# Tuning an antibody against a GntR family regulator

The target is a GntR family transcriptional regulator from Actinomycetes, possibly just one domain of it: MPNRPADYLRVVNGITEQINSGELAVGDKLPTYAQLADQYSVSVSTAQAALRILRDRGLVEGQQGKGTFVAEH

The starting binder is an antibody Fv: VH: DVQLQESGPGLVKPSQSLSLTCTVTGYSITSVNKWNWIRQFPGNELEWMGYIEYDGYISYNPSLKSRISITRDTSKNQFFLQLNPVTTEDTATYYCARSRFFPGILDYWGQGTLVTVSA VL: DIKMTQSPSLMSASPGEKVTMTCSASSSVSLFYWYQQKPRSSPKPWIYLASNLASGVPARFSGSGSGTSYSLTISSMEAEDAATYYCQQSKRGISTFGAGTKLEIK

Backbone model:
Amino acid sequence: MPNRPADYLRVVNGITEQINSGELAVGDKLPTYAQLADQYSVSVSTAQAALRILRDRGLVEGQQGKGTFVAEH
Amino acid sequence: DVQLQESGPGLVKPSQSLSLTCTVTGYSITSVNKWNWIRQFPGNELEWMGYIEYDGYISYNPSLKSRISITRDTSKNQFFLQLNPVTTEDTATYYCARSRFFPGILDYWGQGTLVTVSA
Amino acid sequence: DIKMTQSPSLMSASPGEKVTMTCSASSSVSLFYWYQQKPRSSPKPWIYLASNLASGVPARFSGSGSGTSYSLTISSMEAEDAATYYCQQSKRGISTFGAGTKLEIK
């Protein structure tokens, strides 16, 4: 298949799989936007968009000034 | 329980192509991770060569970009390295290794295979 | 593009001594790792994200640093700690390693 997911979906899918497998546990802190951008080779704005999608899906939650964490669900 | 094993010819002539296979057991290469090639020169210096992600995204070391190809066969749970052309400076032990997105450390390595480039 | 410089290249320590080795990056990095390698073995994950011990790593190890300056410390040298230690950074999907610090037991 020549189709690849858009870069923000690549980040969303990667984090979702780690949460579903238990590699990221409830309450674990996710890497910063800059760390995600470096890890996935994407822009910071792409990393931000990905985390917004994860938040909208209830998989993560933000604390302003403290970062993003795996949500209880 | 995840294991990686390198295989391929141990001797390659200059100007020819180096081709290696990494066979992965205990984990699917289409699961959300990165599948890396790293080499270790005589004198023990390590060089990251590149990776292929679960969905086929590829990153190469810029110093190798004109000579390197990383591919995979998901039906055999294998990924491959091709380096073409090679010189004697490409003599090294070649490792395949897994890294996760989080944490991004290289957590499982193969045992390594020595490739000697010699006339 | 980012050069990782490890210092010293070779060092020795007696059992019980505190050991500190350093790794410098030529520009600021945020993804930083350490590996331990013993002869005829593959490198092992040791410290991730500068300061977190990988599974099975003894508590006498610690890592610190940020930006361009990082260190690995062993609070009390044990014979089994004799190995070569490599630092690694990743930026924009591209990784580089330091040249290694070989640590020997006296």

The site is mostly helical. One stretch presents D7, R10, G14, E17 and Q18, and another presents A34, Q35, D38, Q39 and Y40. Loops contribute E23, L24, P31 and S41.

Binder residues carry the prefix H: (heavy) or L: (light), target residues carry none, and numbering runs sequentially along each chain. Each round applies swaps to the incumbent, the best design so far, and compares the two. Every structure and binding outcome here is predicted, with nothing measured.

## 1. H:E53N and H:Y57R

Predicted affinity falls sharply. In the incumbent's CDR-H2, H:E53 forms a salt bridge with R10, while H:Y57 lies against R4 and R10. The variant cannot be placed reliably, so its contacts are unknown. Removing an acid and adding a base beside two arginines may be too great a shift in charge.

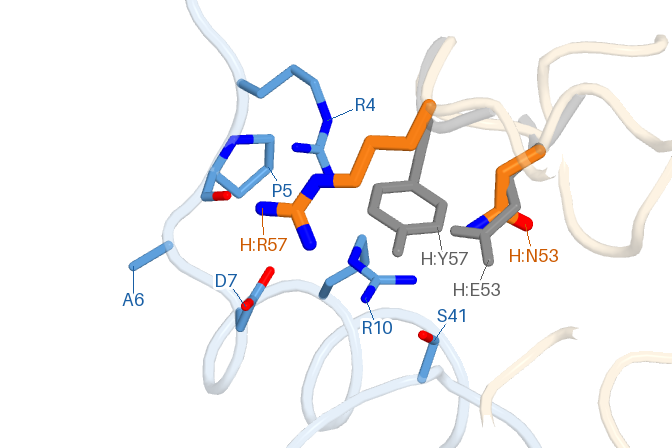
H:E53N and H:Y57R laid onto the earlier pose near R4, D7 and R10, with old side chains gray, new ones orange and target residues blue. Each close-up shows one of several predicted models, with close polar atoms joined by dashes; the text counts only contacts that most of the models share.

## 2. H:V32L

The variant scores level with the incumbent, which stays. In CDR-H1, valine rests against G14 and E17, whereas the longer leucine meets E17 and Q18. It seems to trade one contact for another.

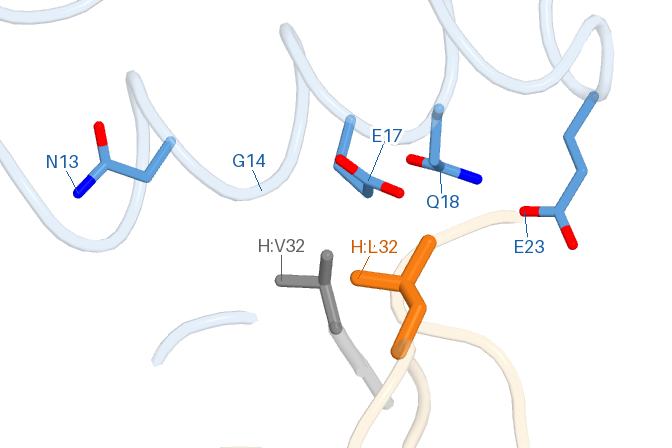
H:V32L beside G14, E17 and Q18.

## 3. L:S30N

This swap is predicted to strengthen binding and gives a new incumbent. The CDR-L1 serine hydrogen-bonds to D38 and, through its backbone, to Q35. Asparagine keeps both bonds and also fits against A34 and Q35. Its larger amide probably helps by covering more helix while remaining a hydrogen-bond donor.

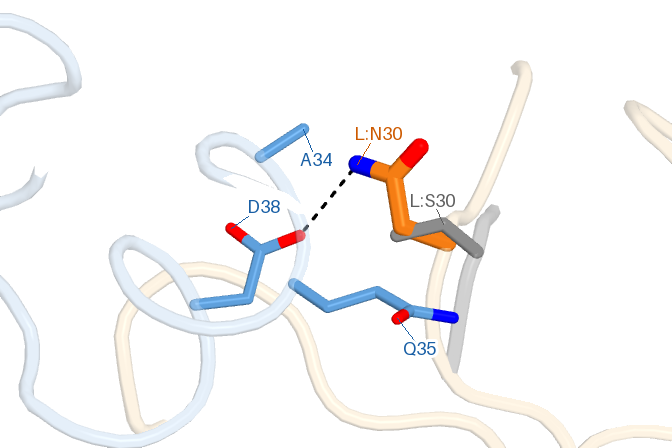
L:S30N with A34, Q35 and D38.

## 4. L:F32V

The variant scores below the incumbent. Neither side chain at this CDR-L1 position touches the target consistently. Nearby, L:Y33 gains a hydrogen bond to Q39, but L:N30 loses its packing against Q35. The ring may support the loop's shape, an indirect role that valine would fill less well.

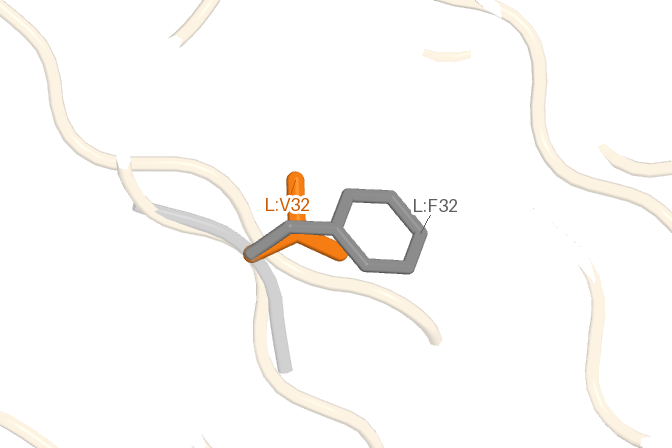
L:F32V, with no target residue close enough to draw.

## 5. H:F102G and L:G93L

By the model, this pair is much less likely to bind. H:F102 in CDR-H3 sets its ring against L24 and P31 and makes a backbone hydrogen bond to Q18. L:G93 in CDR-L3 bonds backbone to backbone with D38. No dependable pose emerges for the variant. Stripping away a hydrophobic anchor could be responsible, as could crowding a close backbone approach.

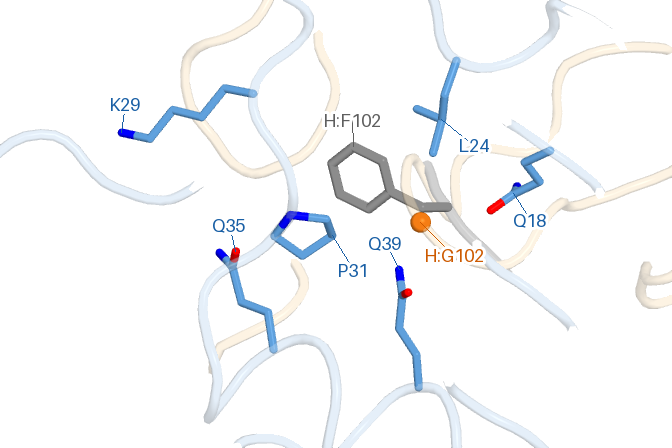
H:F102G near Q18, L24 and P31.

## 6. H:N33S and L:L49I

Predicted affinity rises, and both swaps join the incumbent. Position H:33 in CDR-H1 has no lasting target contact with either residue, and L:49 in CDR-L2 only grazes Q35 before and after. Elsewhere, contacts with G14, S41 and Q18 are actually lost. The contacts do not explain the gain, and neither swap can be credited alone.

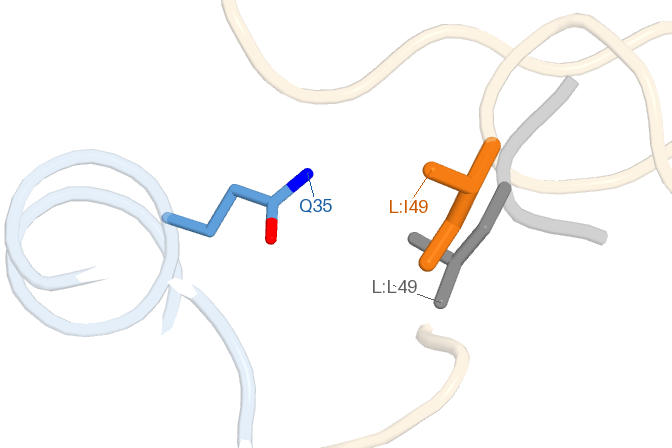
L:L49I next to Q35.

## 7. L:R92H and L:G93R

The pair scores far below the incumbent. In CDR-L3, L:R92 makes backbone hydrogen bonds to D38 and S41, and histidine keeps only the first. Arginine at L:93 leans on S41 but gives up glycine's backbone bond to D38. L:L31 and L:K91 also lose their packing against D38. Although the heavy chain gains contacts, including a salt bridge to E23, the looser hold on D38 seems to matter more.

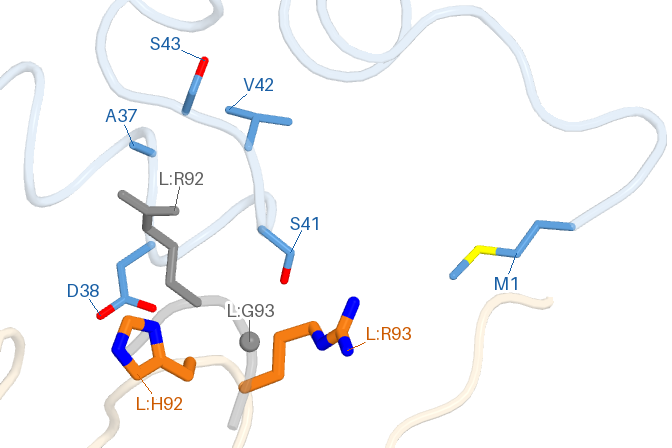
L:R92H and L:G93R around D38 and S41.

## 8. H:F101H and L:K91F

These swaps are predicted to weaken binding greatly, yet their own contacts hardly change. Histidine in CDR-H3 still lies against Y40 and makes a backbone bond to Q39. Phenylalanine in CDR-L3 still touches D38, though L:R92 loses its bond to S41. Chemistry suggests two possible costs: a more polar ring meets Y40, and a positive charge disappears from beside the acidic D38.

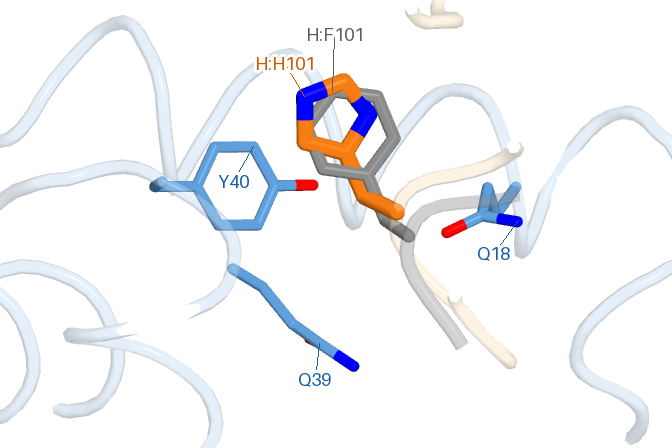
H:F101H with Q18, Q39 and Y40.

## 9. H:E53Q

Predicted affinity falls steeply. Glutamine is nearly the same shape as glutamate and still reaches R10, but the salt bridge becomes a neutral hydrogen bond. Because this swap comes alone, it is good evidence that the negative charge itself matters.

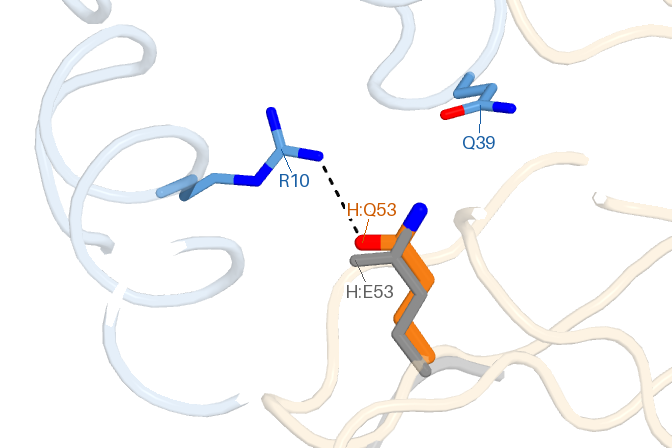
H:E53Q facing R10.

## 10. H:E53A and H:Y57S

The model makes this variant far less likely to bind. Alanine loses the salt bridge to R10, and serine only brushes R10 where tyrosine covered both R10 and S41. H:D55 picks up a salt bridge to R10, evidently without making up the loss. Round 9 suggests that removing the H:E53 charge could be enough to explain the result.

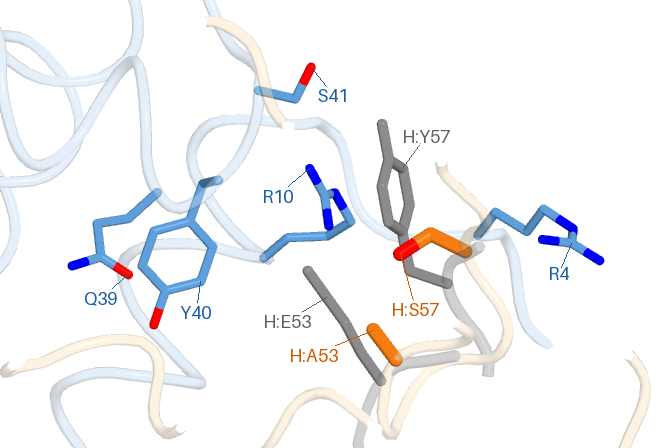
H:E53A and H:Y57S near R10 and S41.

## 11. H:S33N and L:N30S

Restoring these two starting residues scores well below the incumbent, a large drop. Position H:33 remains out of regular contact. Serine at L:30 keeps the hydrogen bond to D38 but loses both the packing and the backbone bond with Q35. That agrees with round 3, although H:S33N may contribute.

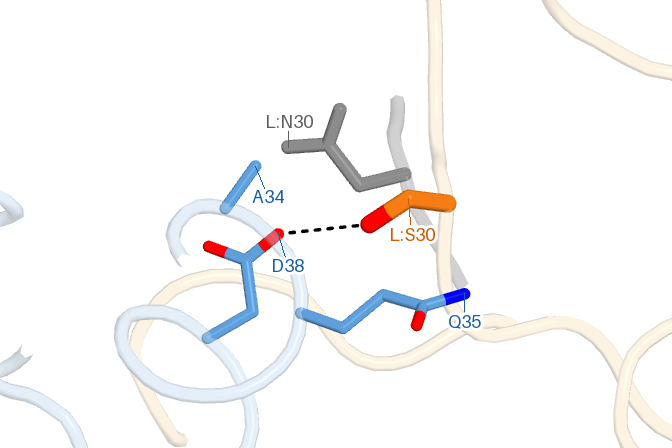
L:N30S beside A34, Q35 and D38.

## 12. H:Y57I and H:P103V

The pair is predicted to weaken binding severely. Isoleucine scarcely reaches R10, giving up tyrosine's packing there and on S41. At H:103 in CDR-H3, both proline and valine merely skim Q39. Poorer coverage of R10 or the loss of proline's rigidity might outweigh the contacts gained elsewhere.

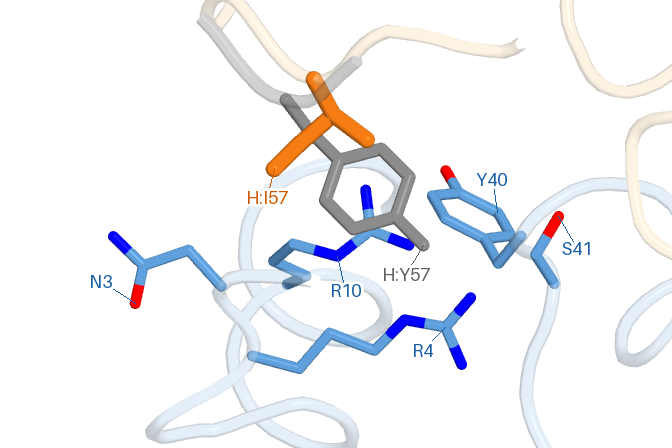
H:Y57I near R10 and S41.

## 13. H:V32L and H:Y57R

The variant scores above the incumbent and replaces it. Leucine spans G14, E17 and Q18, where valine now meets only the last two. Arginine keeps packing against R10, despite their like charges, and adds a salt bridge to D7. H:D55 also pairs with R10.

Unlike in round 1, H:E53 is present, and the two acids plausibly offset the repulsion between the arginines. H:V32L made no difference in round 2, but the background has since changed, so the credit remains shared.

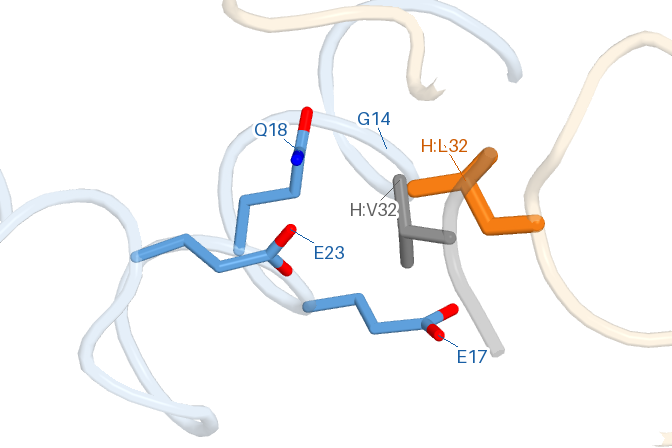
H:V32L against G14, E17 and Q18.

## 14. H:L32S and L:G93N

Predicted affinity falls. Serine makes only glancing contact with G14 and E17, leaving most of leucine's patch uncovered. Asparagine hydrogen-bonds to D38 and S41, which glycine only brushes in this incumbent, but L:L31 and L:K91 lose their packing against D38 and L:N30 leaves A34. Lost packing appears to outweigh the new bonds.

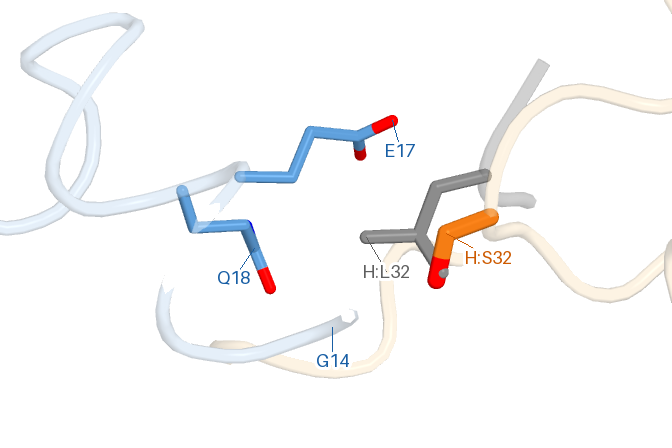
H:L32S with G14, E17 and Q18.

## 15. H:L32V and L:N30S

This variant is much less likely to bind, by the model. Valine loses Q18, while serine keeps its hydrogen bonds but no longer fits against A34 and Q35. L:K91 also slips from D38. Shortening both side chains probably thins the contact with both helices.

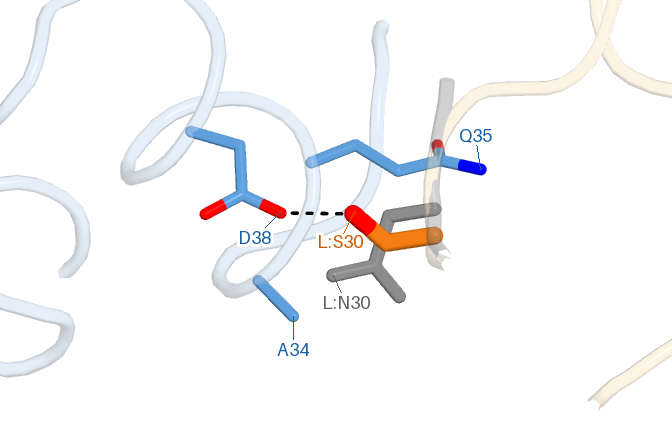
L:N30S near A34, Q35 and D38.

## The best design

The round 13 design finishes on top. It carries H:V32L, H:N33S, H:Y57R, L:S30N and L:L49I, scores far above the start, and has a confidently predicted interface.

Its sequence: VH: DVQLQESGPGLVKPSQSLSLTCTVTGYSITSLSKWNWIRQFPGNELEWMGYIEYDGRISYNPSLKSRISITRDTSKNQFFLQLNPVTTEDTATYYCARSRFFPGILDYWGQGTLVTVSA VL: DIKMTQSPSLMSASPGEKVTMTCSASSSVNLFYWYQQKPRSSPKPWIYIASNLASGVPARFSGSGSGTSYSLTISSMEAEDAATYYCQQSKRGISTFGAGTKLEIK

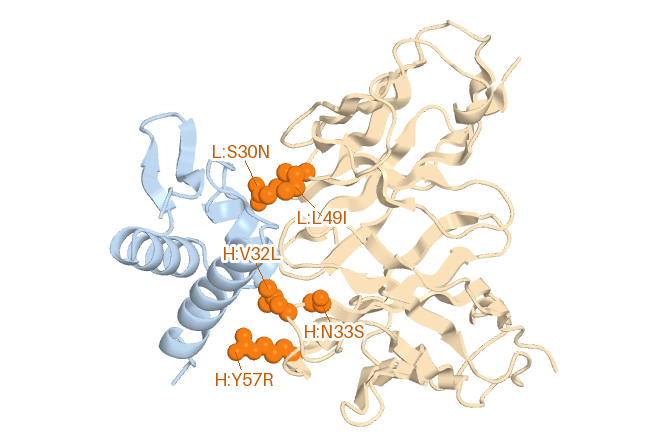
The final complex, with the target pale blue, the binder pale orange and side chains that differ from the start as orange spheres.

## What this target wants

Around R10, the predictions favor a negative charge at H:53, supported by H:D55. With those acids in place, H:57 can be an arginine that covers R10 and reaches D7. Every design lacking the H:53 acid fares far worse, as do those with a smaller residue at H:57, though these always carry a second swap.

Along the helices, the model prefers side chains that add coverage: an asparagine at L:30 that bonds to D38 while touching A34 and Q35, and probably a leucine at H:32 across G14, E17 and Q18. The best design also keeps aromatic rings at H:101 and H:102 for Y40, L24 and P31, with H:K34 bonding to the Q39 backbone and H:R100 pairing with E23.

Near D38, the predictions favor leaving L:K91, L:R92 and L:G93 intact. All three larger replacements for that glycine appear in lower-scoring pairs, so bulk there looks risky. Avoid trimming L:F32 to valine too, since even a side chain away from the target can affect predicted binding.